# An antibody Fv against a bacterial glutaredoxin-like protein

The target was a bacterial glutaredoxin-like protein. Its binding site spanned loops and helices, mixing aromatic and charged side chains with exposed backbone.

Target sequence: MAELTLYKFDTCPFCRKVMAYIDEAWPKDKPIAYRDVRREADAYDELLRIGGMTQVPCLVIDGVPLYESDDIVAWLAAHKDE

Starting Fv: VH: EVQLVESGGGLVQPGGSLRLSCAASGFNLRNQEIHWVRQAPGKGLEWVAYIYGLGGDISYADSVKGRFTISADTSKNTAYLQMNSLRAEDTAVYYCARKEKPDNPDYTFAYWGQGTLVTVSS VL: DIQMTQSPSSLSASVGDRVTITCRASQSVSVRVAWYQQKPGKAPKLLIYSTAILQSGVPSRFSGSRSGTDFTLTISSLQPEDFATYYCQQDFVLPLTFGQGTKVEIK

At the outset, the third heavy-chain binding loop, CDR-H3, lay against target Phe14, Arg38, Thr54 and Val56, while the light chain gathered around target Tyr44. Numbering is sequential along each chain, not by an antibody scheme. All structures and binding outcomes here were predicted by computer, not measured.

## 1. Heavy-chain 105, light-chain 30

Mutating heavy-chain proline 105 to alanine and light-chain serine 30 to glycine gave a mutant that ranked higher than the start and became the working design. Ala105 kept proline's contacts with target Phe9, Val37, Arg38, Tyr44 and Thr54 and added a backbone hydrogen bond to Thr54. Alanine has the amide hydrogen that proline lacks, which may have outweighed losing serine's bond to target Asp45.

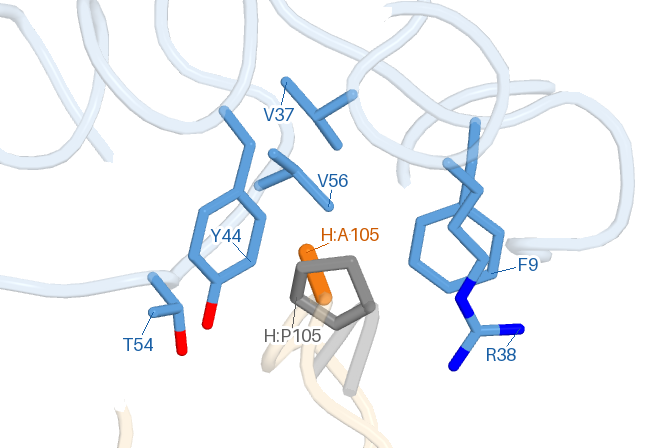
Heavy-chain proline 105 (gray) to alanine (orange), with target residues including Val37, Tyr44 and Thr54 in blue. Each close-up shows one of several predicted models, with close polar atoms joined by dashes; the description keeps to bonds found in a majority of the models.

## 2. Heavy-chain 105 and 106

Heavy-chain alanine 105 to valine and aspartate 106 to tyrosine scored far below the working design. No reliable complex emerged. Alanine had been closely surrounded and aspartate had hydrogen-bonded to target Thr54, so crowding was a plausible cause.

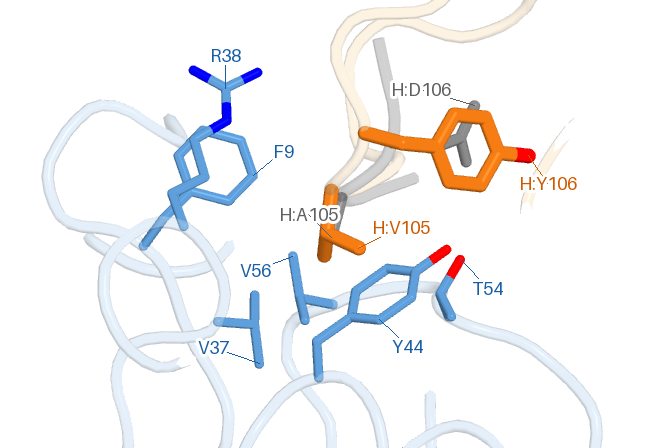
Heavy-chain alanine 105 to valine and aspartate 106 to tyrosine, with target Tyr44 and Thr54.

## 3. Heavy-chain 57, 103 and 107, light-chain 31

Heavy-chain aspartate 57 to serine, aspartate 103 to asparagine and tyrosine 107 to isoleucine, with light-chain valine 31 to tyrosine, ranked about level and were not kept. Asn103 gained a hydrogen bond to the target Val56 backbone and removed a negative charge near target Glu68. Looser contact with target Thr11 and Tyr44, and lost hydrogen bonds to Arg38, may have cancelled any benefit.

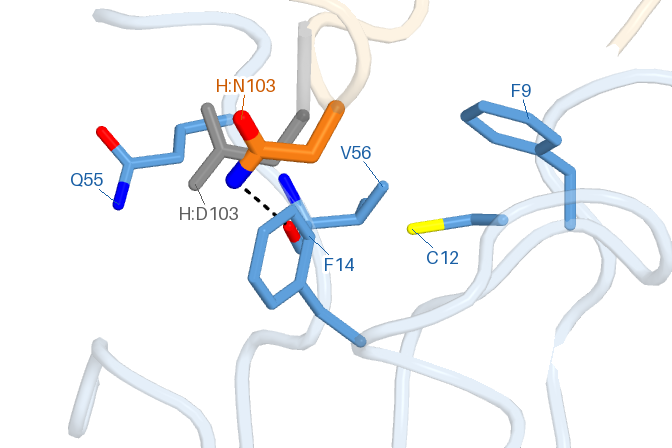
Heavy-chain aspartate 103 to asparagine, with target Phe14, Gln55 and Val56.

## 4. Heavy-chain 57, 106 and 107

With heavy-chain aspartate 57 to phenylalanine, aspartate 106 to tryptophan and tyrosine 107 to glutamate, the Fv ranked much lower. The original residues had touched target Thr11, Thr54 and Arg38, respectively. Glutamate might seem a natural partner for arginine, but no dependable structure supported that pairing.

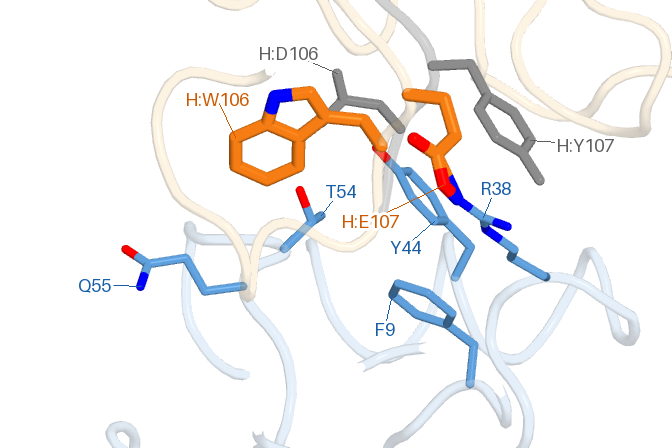
Heavy-chain aspartate 106 to tryptophan and tyrosine 107 to glutamate, with target Arg38 and Thr54.

## 5. Heavy-chain 103 and 107, light-chain 31 and 53

This mutant combined heavy-chain aspartate 103 to leucine and tyrosine 107 to phenylalanine with light-chain valine 31 to leucine and isoleucine 53 to threonine. It scored below the working design, and its placement was uncertain. The heavy-chain mutations removed groups that had hydrogen-bonded to target Gln55 and Arg38, a possible cost.

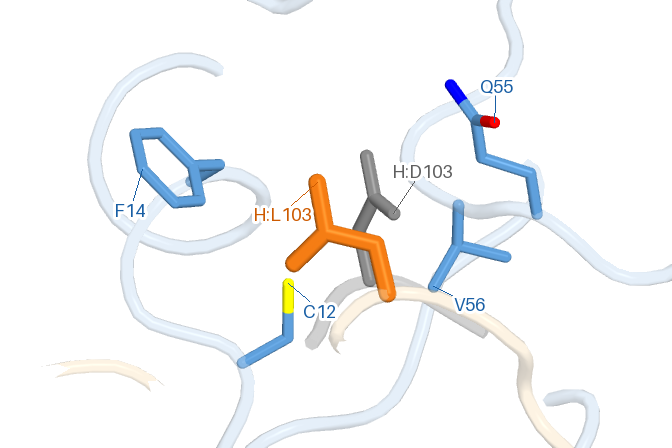
Heavy-chain aspartate 103 to leucine, with target Phe14 and Gln55.

## 6. Heavy-chain 31 and 52

Heavy-chain asparagine 31 to arginine and tyrosine 52 to aspartate scored about the same, leaving the working design unchanged. Tyrosine had rested against target Phe9, Thr11 and Pro13, whereas aspartate only grazed Thr11 and the new arginine brushed target Phe14. The aromatic ring therefore appeared dispensable.

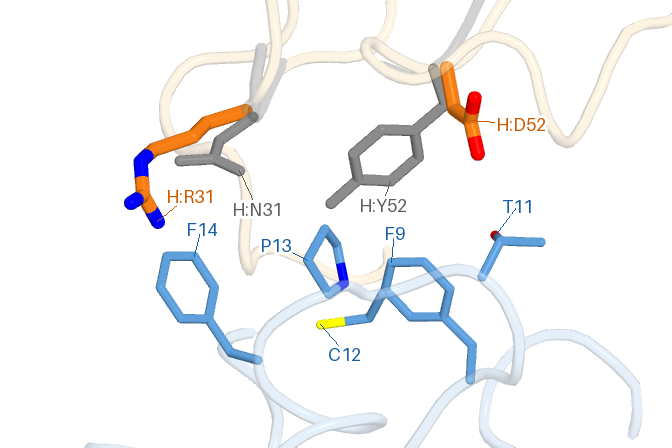
Heavy-chain tyrosine 52 to aspartate and asparagine 31 to arginine, with target Thr11 and Phe14.

## 7. Heavy-chain 103 and 105, light-chain 31 and 50

Heavy-chain aspartate 103 to tryptophan and alanine 105 to glutamine, joined by light-chain valine 31 to asparagine and serine 50 to tryptophan, ranked far lower. The complex could not be modelled confidently. Larger side chains may have disrupted the close approach needed for backbone pairing with target Thr54 and Val56.

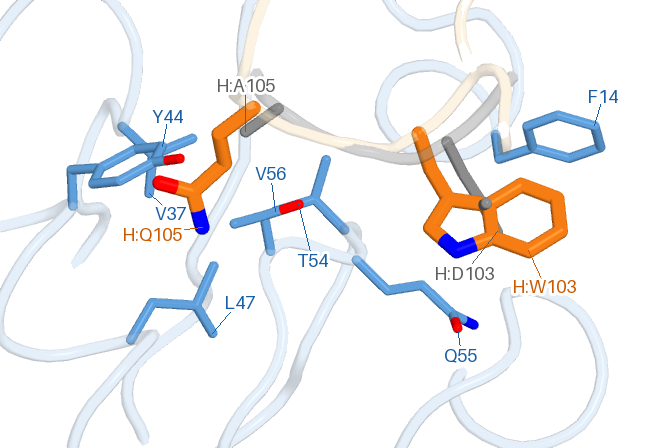
Heavy-chain alanine 105 to glutamine and aspartate 103 to tryptophan, overlaid on the earlier pose with target Thr54 and Val56.

## 8. Heavy-chain 107, light-chain 32 and 50

A mutant carrying heavy-chain tyrosine 107 to valine, plus light-chain arginine 32 to aspartate and serine 50 to glycine, scored far below the working design. Its geometry was unresolved, but losing the hydroxyls that had bonded to target Arg38 and Tyr44 could have contributed.

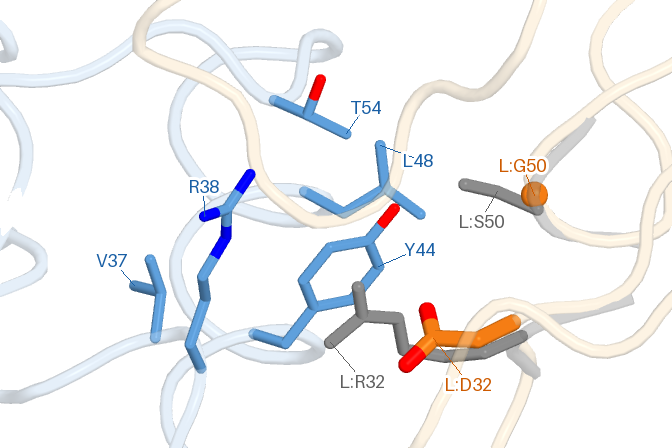
Light-chain arginine 32 to aspartate and serine 50 to glycine, overlaid on the earlier pose with target Tyr44.

## 9. Heavy-chain 104, light-chain 32

Pairing heavy-chain asparagine 104 to glycine with light-chain arginine 32 to tyrosine ranked much lower and gave no trustworthy structure. Asparagine had touched the target only lightly, while arginine had lain against target Tyr44. Glycine may have loosened the loop, or the rigid ring may have fitted poorly.

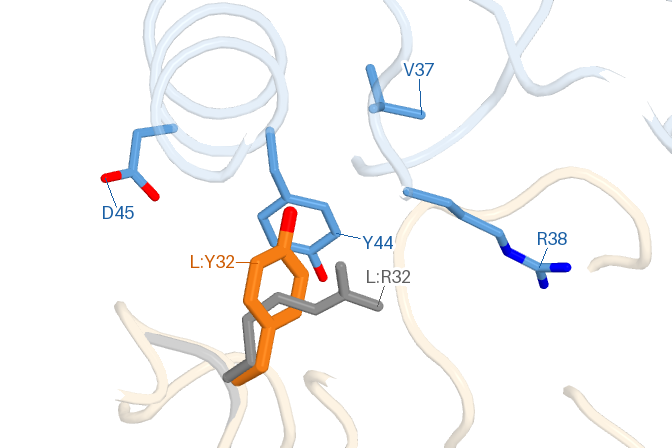
Light-chain arginine 32 to tyrosine, superimposed on the earlier pose with target Tyr44 and Asp45.

## 10. Heavy-chain 33 and 106

Heavy-chain glutamate 33 to glutamine and aspartate 106 to leucine scored far below the working design. New contacts could not be assigned. Neutral glutamine could not preserve the salt bridge to target Arg38, nor leucine the side-chain hydrogen bond to target Thr54, and either loss might have mattered.

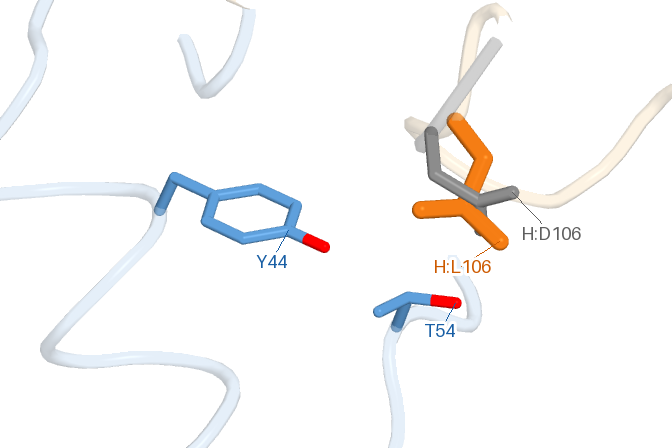
Heavy-chain aspartate 106 to leucine, with target Tyr44 and Thr54.

## 11. Heavy-chain 31, 103 and 105

After heavy-chain asparagine 31 to aspartate, aspartate 103 to glutamate and alanine 105 to threonine, the Fv ranked lower. Backbone pairing survived, and threonine added a hydrogen bond to target Thr54. However, Glu103 lost contact with target Phe14, and Thr105 with target Phe9, suggesting a poorer fit for the larger side chains. Heavy-chain Asp31 found no lasting partner.

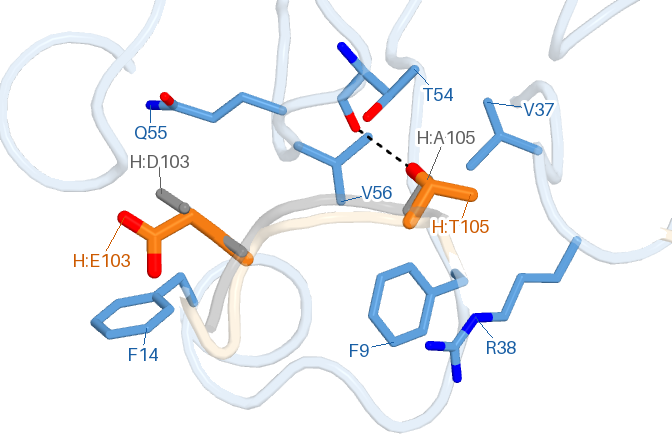
Heavy-chain alanine 105 to threonine and aspartate 103 to glutamate, with target Phe9, Phe14 and Thr54.

## 12. Heavy-chain 107, light-chain 32

Heavy-chain tyrosine 107 to arginine and light-chain arginine 32 to glutamine scored above the working design, and both were carried forward. The replacements still lay against target Arg38 and Tyr44, respectively, and heavy-chain Asp106 gained packing against target Thr54. Yet Arg107 gave up a hydrogen bond and brought like charges together, so the contacts did not readily explain the gain.

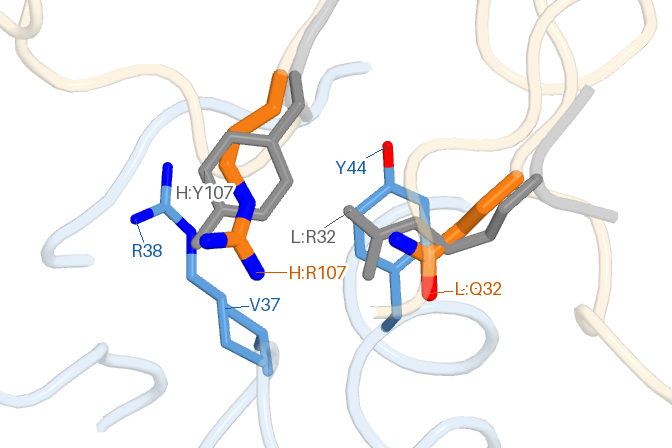
Light-chain arginine 32 to glutamine and heavy-chain tyrosine 107 to arginine, with target Arg38 and Tyr44.

## 13. Heavy-chain 104 and 105

The mutant with heavy-chain asparagine 104 to serine and alanine 105 to aspartate ranked far lower. No convincing arrangement was found. Placing a charge where alanine had met target Phe9, Val37 and Tyr44 was probably costly, although the serine's effect could not be separated.

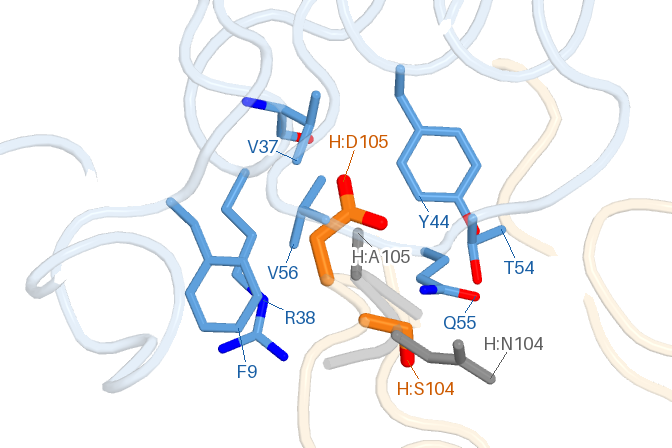
Heavy-chain alanine 105 to aspartate and asparagine 104 to serine, overlaid on the earlier pose with target Phe9, Val37 and Tyr44.

## 14. Heavy-chain 103, light-chain 32 and 92

Heavy-chain aspartate 103 to threonine, with light-chain glutamine 32 to tyrosine and phenylalanine 92 to glycine, scored far below the working design. The replaced residues had touched target Phe14, Tyr44 and Ala41, respectively. Packing may have suffered at any of these points, but the model was too uncertain to tell.

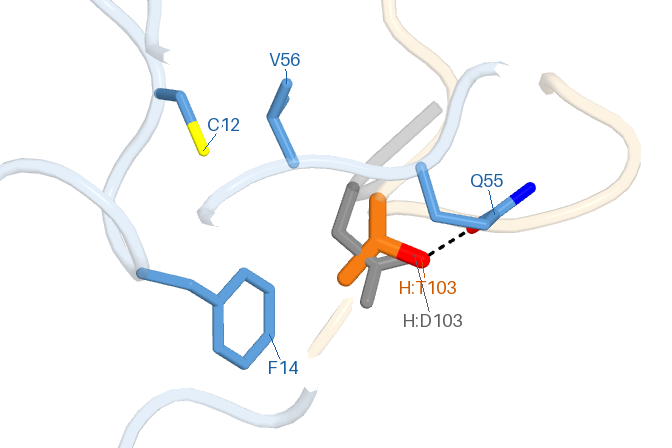
Heavy-chain aspartate 103 to threonine, with target Phe14, Gln55 and Val56.

## 15. Heavy-chain 33 and 55, light-chain 31 and 49

Heavy-chain glutamate 33 to serine and glycine 55 to proline accompanied light-chain valine 31 to tryptophan and tyrosine 49 to arginine. The mutant ranked lower. The arginine, in the framework, bonded to target Thr54, and tryptophan traded target Tyr44 for Leu48, while proline made no stable contact. The salt bridge to target Arg38 disappeared, a likely contributor to the decline.

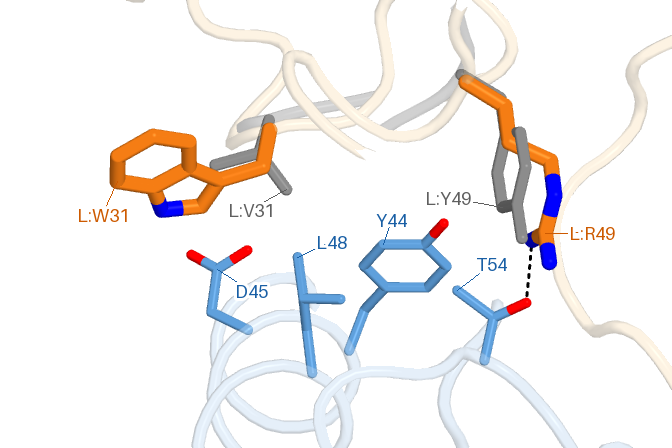
Light-chain valine 31 to tryptophan and tyrosine 49 to arginine, with target Tyr44, Leu48 and Thr54.

## 16. Heavy-chain 54, 55, 99 and 103

Heavy-chain leucine 54 to aspartate, glycine 55 to alanine, lysine 99 to glutamine and aspartate 103 to asparagine together ranked higher, giving a new working design. Gln99 removed a positive charge near target Arg38. Asn103 removed a negative one near target Glu68 and again added a bond to the target Val56 backbone. The other two residues made no steady contact. Reduced repulsion plausibly helped, though no mutation was tested alone.

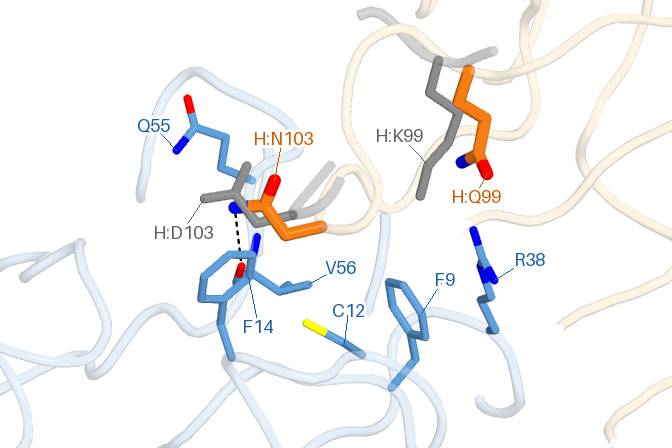
Heavy-chain aspartate 103 to asparagine and lysine 99 to glutamine, with target Arg38 and Val56.

## 17. Heavy-chain 52, 56 and 106

With heavy-chain tyrosine 52 to leucine, glycine 56 to serine and aspartate 106 to serine, the mutant scored above the working design and replaced it. Leucine kept tyrosine's packing against target Thr11 without its hydrogen bond, and both serines touched the target only lightly. The gain may have come from neighbors: heavy-chain Asp54 formed a salt bridge with target Arg16, heavy-chain Asn104 took over hydrogen bonding to target Thr54, and the light-chain Val31 backbone bonded to target Asp45.

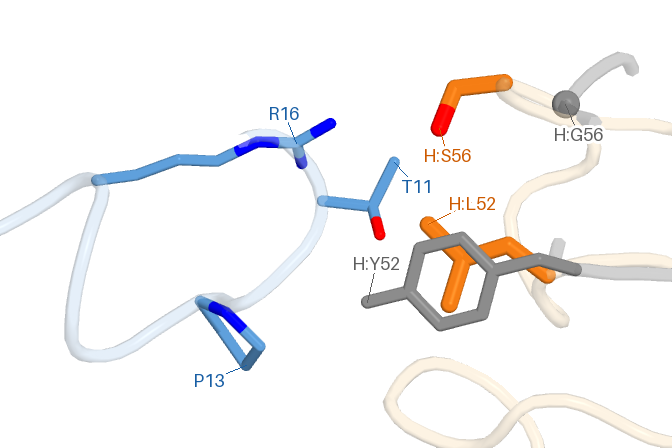
Heavy-chain tyrosine 52 to leucine and glycine 56 to serine, with target Thr11, Pro13 and Arg16.

## 18. Heavy-chain 107, light-chain 30, 50 and 91

Heavy-chain arginine 107 to glutamine, with light-chain glycine 30 to asparagine, serine 50 to threonine and aspartate 91 to glutamate, ranked lower. A like charge beside target Arg38 was removed, and hydrogen bonds appeared to target Thr11, Arg38 and Tyr44. Against this, light-chain Val31 lost target Asp45 and light-chain Ile53 lost target Leu48. The contacts left the net decline poorly explained.

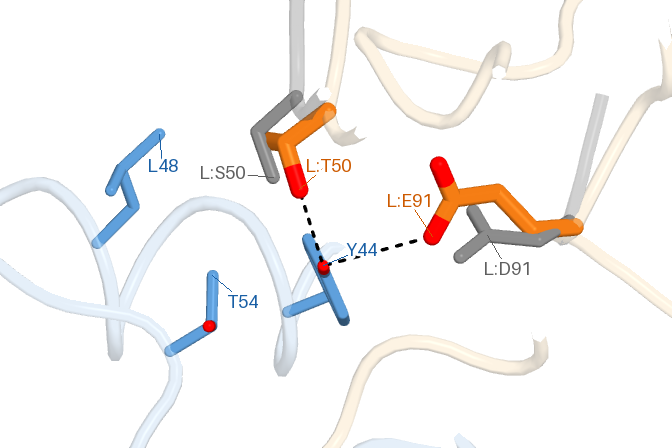
Light-chain serine 50 to threonine and aspartate 91 to glutamate, with target Tyr44, Leu48 and Thr54.

## The resulting design and the target's preferences

Mutant 17 was the best overall and ranked far higher than the start, with a moderately confident predicted interface. It combined the mutations of mutants 1, 12, 16 and 17.

Final Fv: VH: EVQLVESGGGLVQPGGSLRLSCAASGFNLRNQEIHWVRQAPGKGLEWVAYILGDASDISYADSVKGRFTISADTSKNTAYLQMNSLRAEDTAVYYCARQEKPNNASRTFAYWGQGTLVTVSS VL: DIQMTQSPSSLSASVGDRVTITCRASQSVGVQVAWYQQKPGKAPKLLIYSTAILQSGVPSRFSGSRSGTDFTLTISSLQPEDFATYYCQQDFVLPLTFGQGTKVEIK

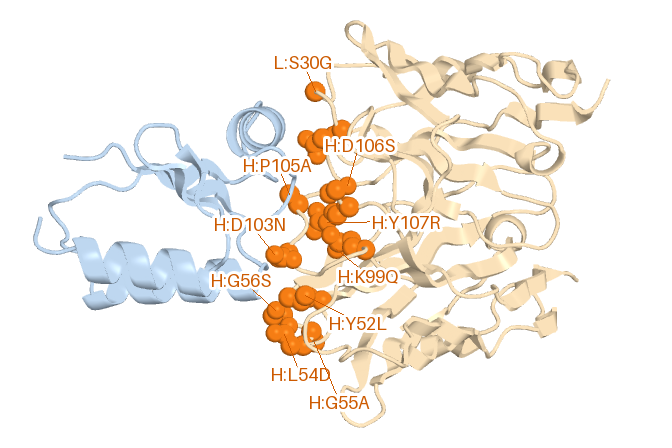
The final complex, with the target pale blue, the Fv pale orange and side chains differing from the start as orange spheres.

Because mutations always came in groups, the preferences at individual positions remained inferences. The predictions favored a CDR-H3 loop whose backbone paired with target Thr54 and Val56. On the heavy chain, that meant asparagine at 103 and 104, a small alanine at 105 against target Val37 and Tyr44, and a small polar residue at 106.

Around this core, they favored heavy-chain Glu33 and Asp54 opposite target Arg38 and Arg16, and a neutral residue at heavy-chain 99. Heavy-chain 52 needed no aromatic ring, and heavy-chain Arg107 was an exception to simple charge matching. On the light chain, nonpolar Val31 and Ile53, polar Gln32 and the small hydrogen-bonding Ser50 suited the target helix bearing Tyr44, Asp45 and Leu48.

The predictions disfavored mutants with bulky or branched replacements at heavy-chain 103, 105 or 106, a charge at heavy-chain 105, tyrosine at light-chain 32, or no acid at heavy-chain 33. Extra hydrogen bonds did not by themselves ensure stronger predicted binding.